# A minibinder at the helix and strands of a DUF371 protein

A phenylalanine on a helix near the end of the target chain was the landmark of this site. A leucine and an isoleucine accompanied it, and a proline-containing loop led back to a surface of strands. The target was an archaeal DUF371 domain-containing protein, and the binder a helical miniprotein of 64 residues.

Target sequence: MSREFITARGHPMIRATHPTTLMITKEDSVGQRGNCIIAVGADKGSLDLSDEIKEEIREGSKILLTLKTDEFEENVFAWGHPALTFTHKTDIVIRKSSFICPRTLGIRSNKGAADISREMVRHLQNTKSMVEISIEALPELNPIFKRQKNPNS

Starting binder: SVEEELRELLGFFTEKQLQNIFNSFSEADLRELASKLSELKKVMSAKSFEEHNREAFAKFLKNN

The two are predicted to dock like this:
């Protein structure tokens, strides 16, 4: 089970209002993509993830992304996919949809930017706020569940 | 026993819920489940572990 750690910061212009997408970026500003951005000044984009975690996520592993500050913790689940390229220099994106681009870390997420607690978002609206982001590729439970003994509905 | 291990890992479920899980799988599958849940617990907070497992096992719990 591989883990990746990313450090990033808040920014006054973080809105975190996008209903289906959230993004972490190495960039120091919040521009036209701004309503999906939840952290800036990251030390890694999708390109920078380890080869080990990229391989595990391409195998279709469930992903846990954790956003942790001194006061708040937010957990986001998503799914890997063989088509993920991990080729973006600055950005990492998680989507509720199945859309894949060079930024995409995971699809079919349970959360977009709008789902991050407003208390955490307010904390992140400060350039001095630090956030630790962890990414884990999780072991699969679905094969076991497919072997369940019936009773079914 | 694997059931004792699973009771410890899934302590947030009721005994009725646990019995539904135990009755749904072979002993071999219960051992694989315990092994995978042990791995997950190492990387998750207690809150995220519970949230994850309530979602994952929802089908087995909805009749309780």
């Amino acid at each position: 089970m591989s883990r990746e750690f990313i450090t990033a910061r808040g920014h006054p212009m973080i809105r975190a209002t996008h209903p289906t997408t959230l993004m972490i970026t190495k960039e120091d500003s919040v521009g036209q993509r701004g309503n999906c951005i939840i952290a800036v000044g990251a030390d890694k984009g999708s390109l920078d993830l380890s080869d080990e975690i990229k391989e595990e996520i391409r195998e279709g592993s469930k992903i846990l992304l954790t956003l942790k500050t001194d006061e708040f913790e937010e957990n986001v689940f998503a799914w890997g996919h063989p088509a993920l390229t991990f080729t973006h220099k600055t950005d990492i994106v998680i989507r509720k949809s199945s859309f894949i681009c060079p930024r995409t870390l995971g699809i079919r997420s349970n959360k977009g930017a709008a789902d991050i607690s407003r208390e955490m978002v307010r904390h992140l609206q400060n350039t001095k706020s630090m956030v630790e982001i962890s990414i884990e590729a999780l072991p699969e439970l679905n094969p076991i569940f497919k072997r369940q003994k019936n009773p079914n509905s | 026993s694997v059931e004792e291990e699973l009771r410890e890992l899934l302590g947030f479920f009721t005994e009725k819920q646990l019995q539904n899980i135990f009755n749904s799988f072979s002993e071999a599958d219960l051992r694989e489940l315990a092994s995978k849940l042990s791995e997950l617990k190492k990387v998750m907070s207690a809150k995220s572990f519970e949230e994850h497992n309530r979602e994952a096992f929802a089908k087995f719990l909805k009749n309780n």

All structures and binding effects here were predicted by computation, not measured in experiments. Each design was compared with its parent, the best design up to that point.

At the start, binder helix 3 ran along target P139, L141 and I144, with its D29 and E32 forming salt bridges to target R147. Binder F25, F57 and F60 gathered around the landmark, target F145, while helix 4 also reached the strands at target K62, N75 and F77.

## Helix 3 and its neighbours

Design 1 combined N23R in helix 2 with E39Y in helix 3 and was inferior by the score. In the parent, N23 had only grazed target K149, and E39 target M1 and P139. The mutant could not be placed reliably on the target, and these faint contacts did not explain the decline.

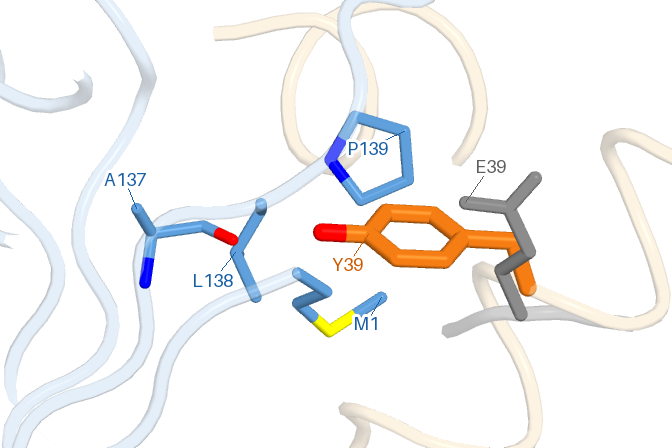
E39Y overlaid on the parent's pose near target M1, L138 and P139, with the old side chain gray, the new one orange and target residues blue. Each close-up shows one of several predicted models, with close polar atoms joined by dashes; the description keeps to bonds found in a majority of the models.

Design 2, with L33V and K36Y, scored as inferior to the parent. Binder L33 had rested on target I144, and K36 had lain across target E140, L141 and I144. No dependable complex emerged. Valine's shorter reach or tyrosine's rigid bulk may have disturbed this packing.

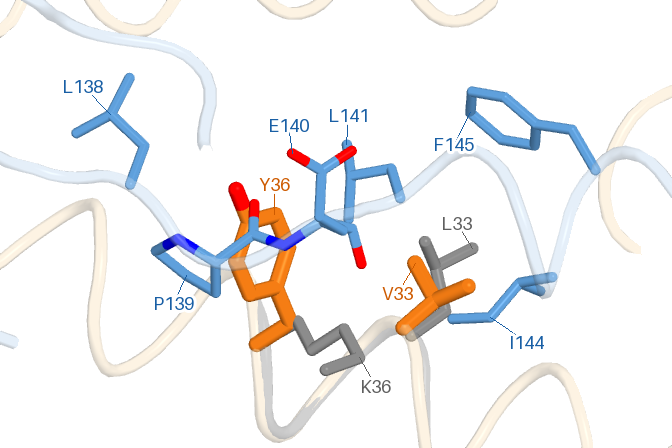
K36Y and L33V overlaid on the parent's pose beside target E140, L141, I144 and F145.

Design 3 introduced K36Q, E39D, S45H and S48D, and the score judged it inferior. Besides altering helix 3, it replaced the binder's loop residue S45, which had hydrogen-bonded to target E73, and helix 4's S48, which had touched target N75. Losing a lysine and adding an acid might be unfavorable near the target's glutamates, but the new contacts were unresolved.

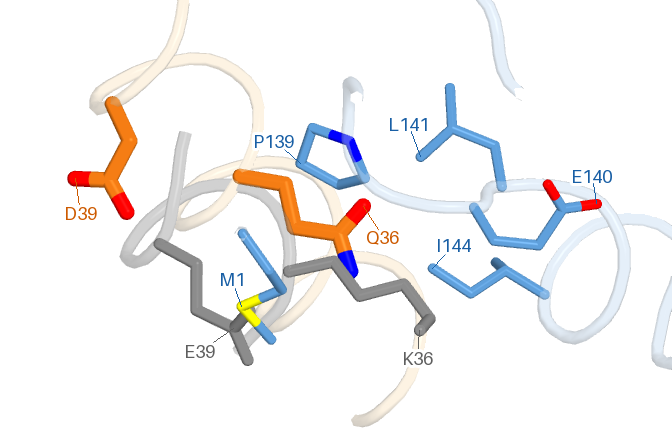
K36Q and E39D with target M1, P139, E140, L141 and I144.

The single mutation L40I made design 4 inferior by the score. Binder L40 had fitted against target L138 and P139, whereas the mutant's placement was uncertain. Isoleucine has leucine's size but branches closer to the backbone, so shape or helix preference probably mattered in this parent.

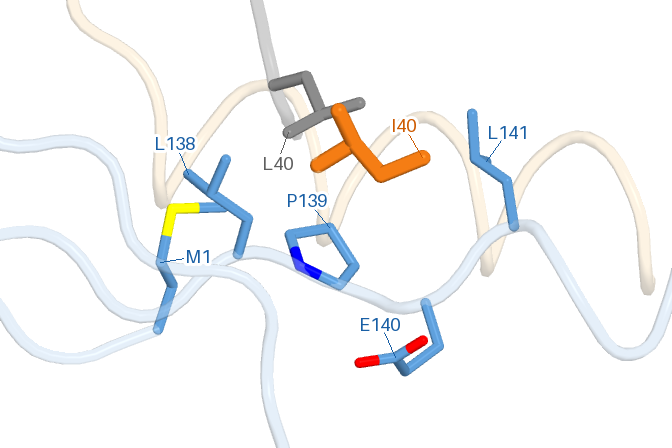
L40I overlaid on the parent's pose near target L138, P139 and L141.

Design 5 paired L37Y with M44V and proved inferior by the score. Binder L37 had scarcely reached target L141, but M44, in the loop after helix 3, had nestled among target L64, F77 and L138. Valine may have been too short for that hydrophobic patch, though there was no trustworthy pose to check.

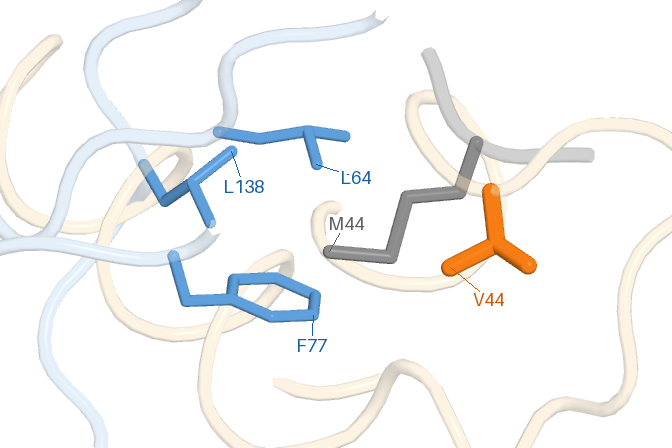
M44V overlaid on the parent's pose beside target L64, F77 and L138.

## Helices 3 and 4 along the target's loop and strands

S48Y and A56I, both in helix 4, gave design 6 an inferior score. The small original side chains had sat against target N75 and F145, respectively. Larger ones could have crowded the interface, although their positions could not be established.

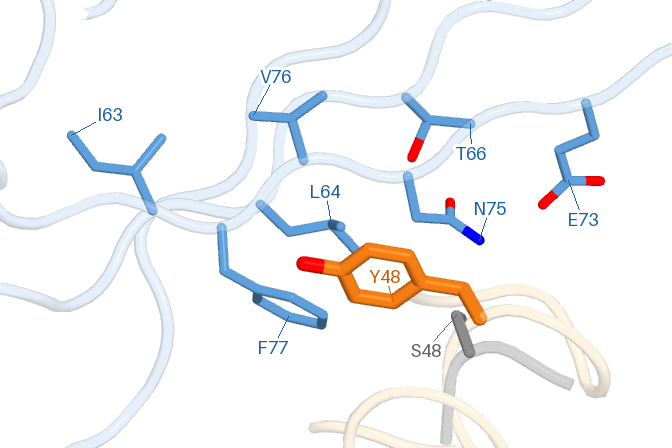
S48Y overlaid on the parent's pose near target L64, T66, E73, N75 and F77.

Design 7 carried K36T, L40A, S48K and A56F and was inferior by the score. It shortened two helix 3 side chains that had covered target L138 to L141, and enlarged the two facing target N75 and F145. Either gaps or crowding could have contributed, but no reliable complex was available to distinguish them.

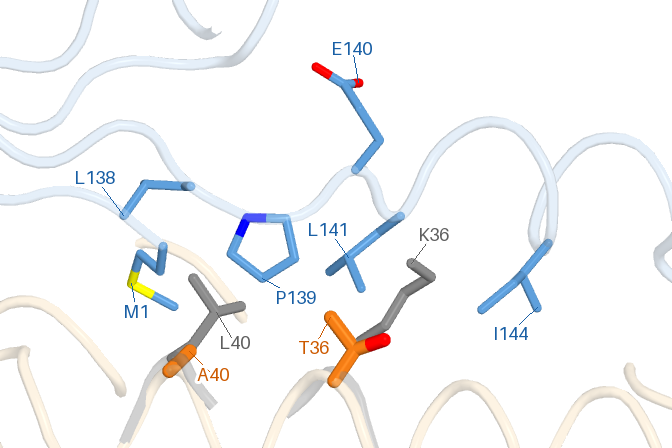
K36T and L40A overlaid on the parent's pose near target L138, P139, L141 and I144.

With S26D, L40E, M44S and E51D, design 8 came out inferior by the score. Binder S26 and E51 had only brushed target K149 and N110, respectively, while L40 and M44 had both met target L138. The mutant's pose was uncertain, but making those two hydrophobic residues polar plausibly cost packing.

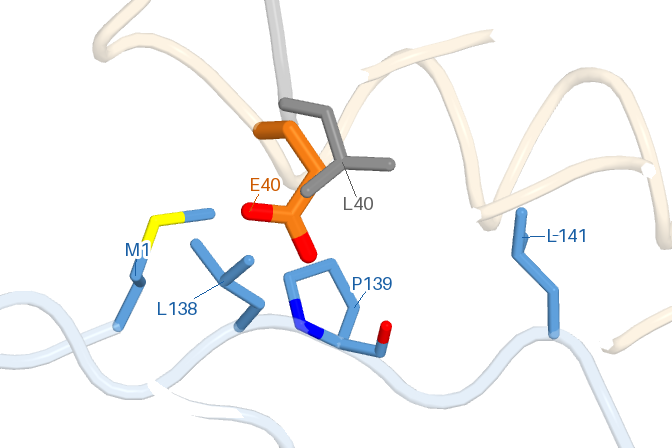
L40E overlaid on the parent's pose beside target M1, L138, P139 and L141.

Design 9 combined S48A with H52Y, was superior by the score and became the parent. Binder H52 had lain against target K62 and F77 and hydrogen-bonded to the lysine. Y52 gave up that bond, kept the packing and extended to target L138 and L141. Binder A48 only skimmed the strands, and M44 lost contact with target F77. The larger ring may have helped by spanning the target's strands and helix, though neither mutation was tested alone.

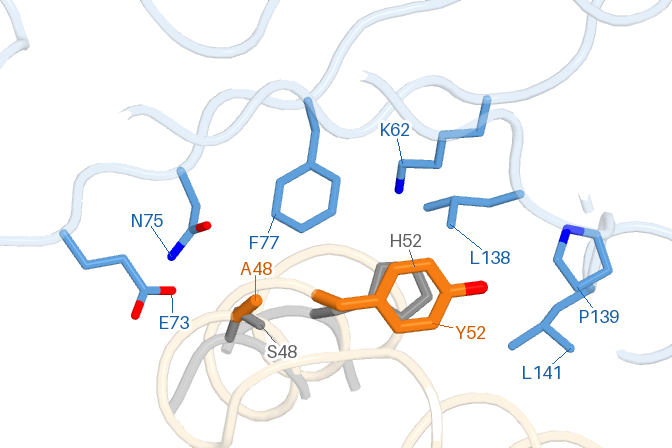
H52Y and S48A with target K62, N75, F77, L138 and L141.

Design 10 joined E8K and N53S to the reversions A48S and Y52H, and its score was inferior. Binder E8 and N53 had made no lasting target contact. Losing the tyrosine's reach to target L138 and L141 was a plausible cause, but this mutant could not be positioned with confidence.

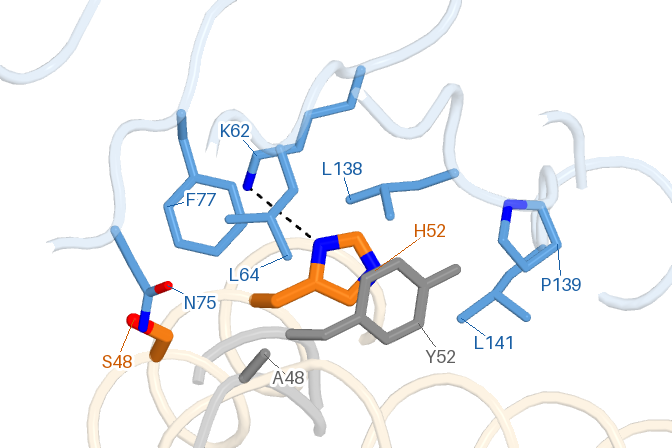
Y52H and A48S with target K62, N75, F77, L138 and L141.

E32Y, L40Q, A48Q and A56M left design 11 far inferior by the score. They removed the acid paired with target R147, made the residue facing target P139 polar, and enlarged two alanines beside the target's strands and F145. With no credible pose, the loss could not be assigned to any one change.

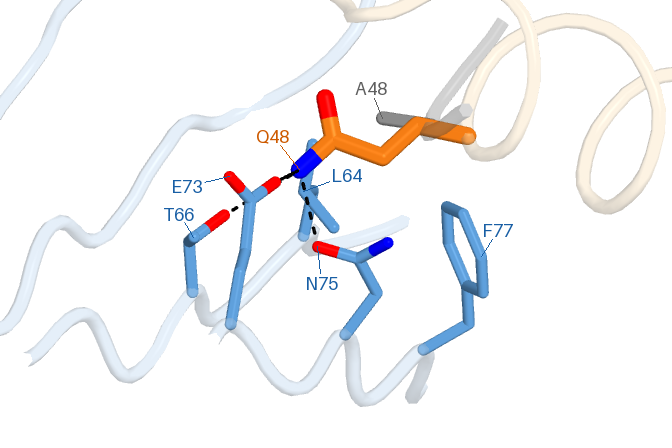
A48Q with target L64, T66, E73, N75 and F77.

## The loop beside target F145 and the rim of the interface

Design 12 carried F25Y and N64E and, being superior by the score, became the parent. Binder F25, in the loop before helix 3, had contacted target I144, F145 and Q148. Y25 met target F145, R147 and Q148 and hydrogen-bonded to the F145 backbone. Binder L33 gained target F145 and L37 gained target L141, while D29 lost target I144. Binder position 64 had no stable contact before or after, making tyrosine's added hydroxyl the likelier, though unproven, contributor.

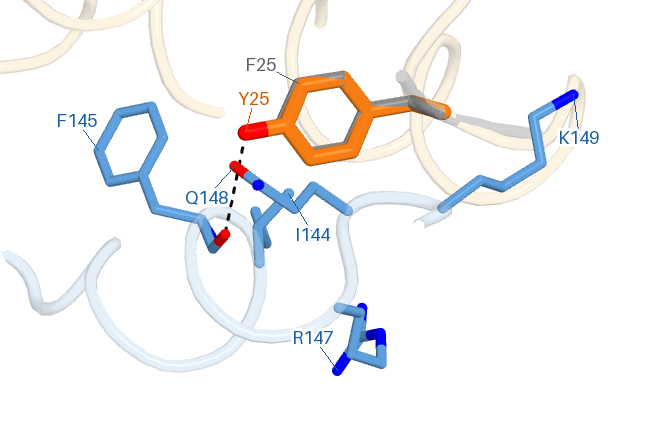
F25Y with target I144, F145, R147, Q148 and K149.

Design 13 brought together N23R, E39Y, L40I and N53S; the score rated it superior, and all four were carried forward. Where binder E39 had made no lasting contact, Y39 hydrogen-bonded to target E136 and leaned on both E136 and P139. Binder I40 kept target P139 but not leucine's contacts with L138 and L141. Binder R23 still only grazed target K149, and S53 stayed off the interface.

Nearby, binder S24 gained target Q148, L33 traded target F145 for L141, K36 traded target I144 for P139, and L37 lost target L141. Three of these mutations had appeared in the inferior designs 1 and 4, so their value apparently depended on the surrounding sequence.

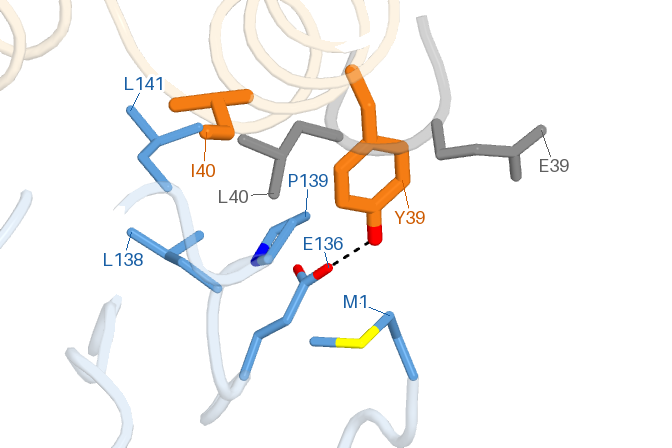
L40I and E39Y with target E136, L138, P139 and L141.

Design 14, with R23K and E51K, was inferior by the score. Either residue at binder position 23 merely brushed target K149. In this parent, however, E51 had rested on target F77 and hydrogen-bonded to target N110, and K51 kept neither contact. A lysine side chain cannot accept a hydrogen bond as glutamate does, which may explain the decline.

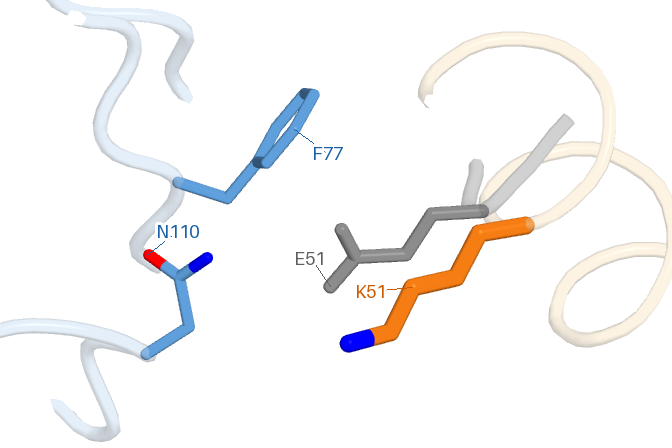
E51K with target F77 and N110.

The reversions Y25F, I40L, Y52H and E64N made design 15 far inferior by the score. Binder position 25 lost target R147, position 52 lost target L138 and L141, and the contacts recently gained by S24, L33 and K36 disappeared. Binder L40 regained target L138, and hydrogen bonds returned from H52 to target K62 and from S45 to target E73. These apparently did not make up for the lost packing.

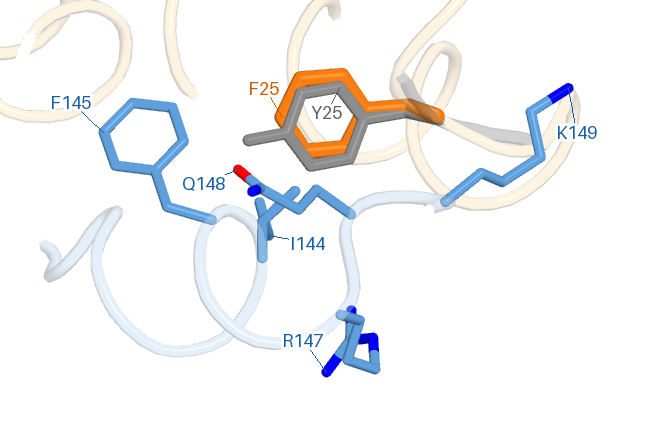
Y25F with target I144, F145, R147, Q148 and K149.

## Binder positions outside the contact surface

Design 16 contained only K42S, scored as superior and became the parent. Neither side chain at this helix 3 position engaged the target consistently. Binder D29 regained target I144, and Y39 lost its packing against target E136. The gain belonged to this mutation, but the contacts did not clearly explain it.

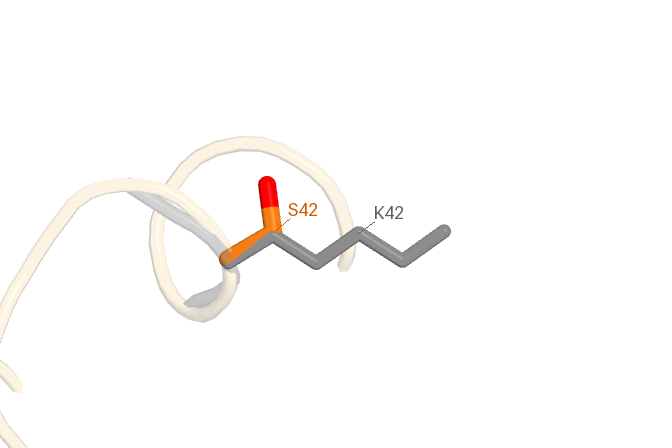
K42S, with no target residue close enough to be drawn.

Design 17 paired E8K with E64N and was about level by the score, so the parent was retained. Neither position, in helix 1 and at the binder's end, held a target contact before or after. This supported the inference that N64E had added little in design 12.

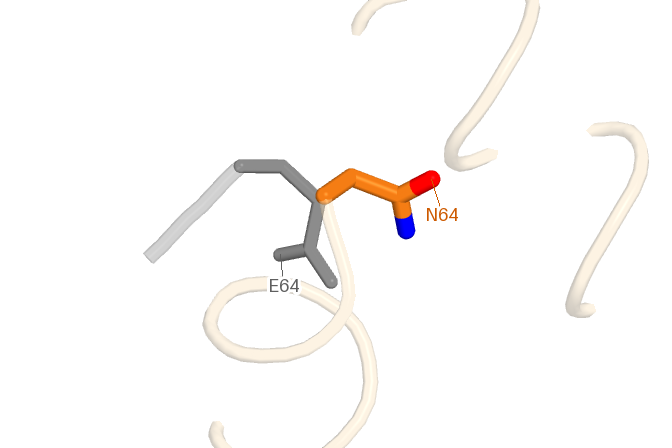
E64N, with no target residue near enough to appear.

## The whole interface

Design 16 was the best overall, far superior to the start by the score, with a confidently predicted interface. It carried N23R, F25Y, E39Y, L40I, K42S, S48A, H52Y, N53S and N64E.

Final binder: SVEEELRELLGFFTEKQLQNIFRSYSEADLRELASKLSYIKSVMSAKAFEEYSREAFAKFLKNE

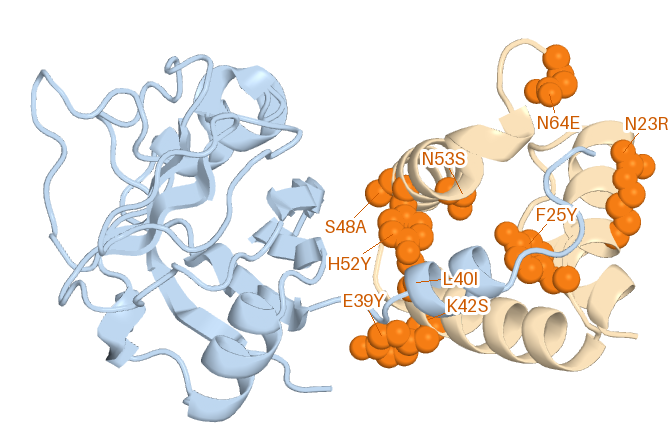
The final complex, with the target pale blue, the binder pale orange and side chains that differ from the start as orange spheres.

The predictions favored broad nonpolar coverage of the target's helix, loop and strands. Three binder tyrosines contributed, each introduced alongside other mutations: Y25 around target F145, Y39 at target E136 and P139, and Y52 spanning target K62, F77, L138 and L141. The binder's hydrophobic L33, I40, V43, M44 and F57, with the long side chain of K36, filled out this surface.

Around it, the favored design kept acids at binder positions 29 and 32 for target R147, at 51 for target N110 and at 55 for target K62. Binder S45 hydrogen-bonded to target N75, and the backbone of S24 paired with that of target K149.

The predictions disfavored designs with polar or very small residues at binder position 40, shorter ones at 33 or 44, replacements for K36, larger ones at 48 or 56, or lysine at 51. Because those changes came in combinations, they were warnings rather than isolated effects, and even the choice between leucine and isoleucine at position 40 appeared to depend on the rest of the binder.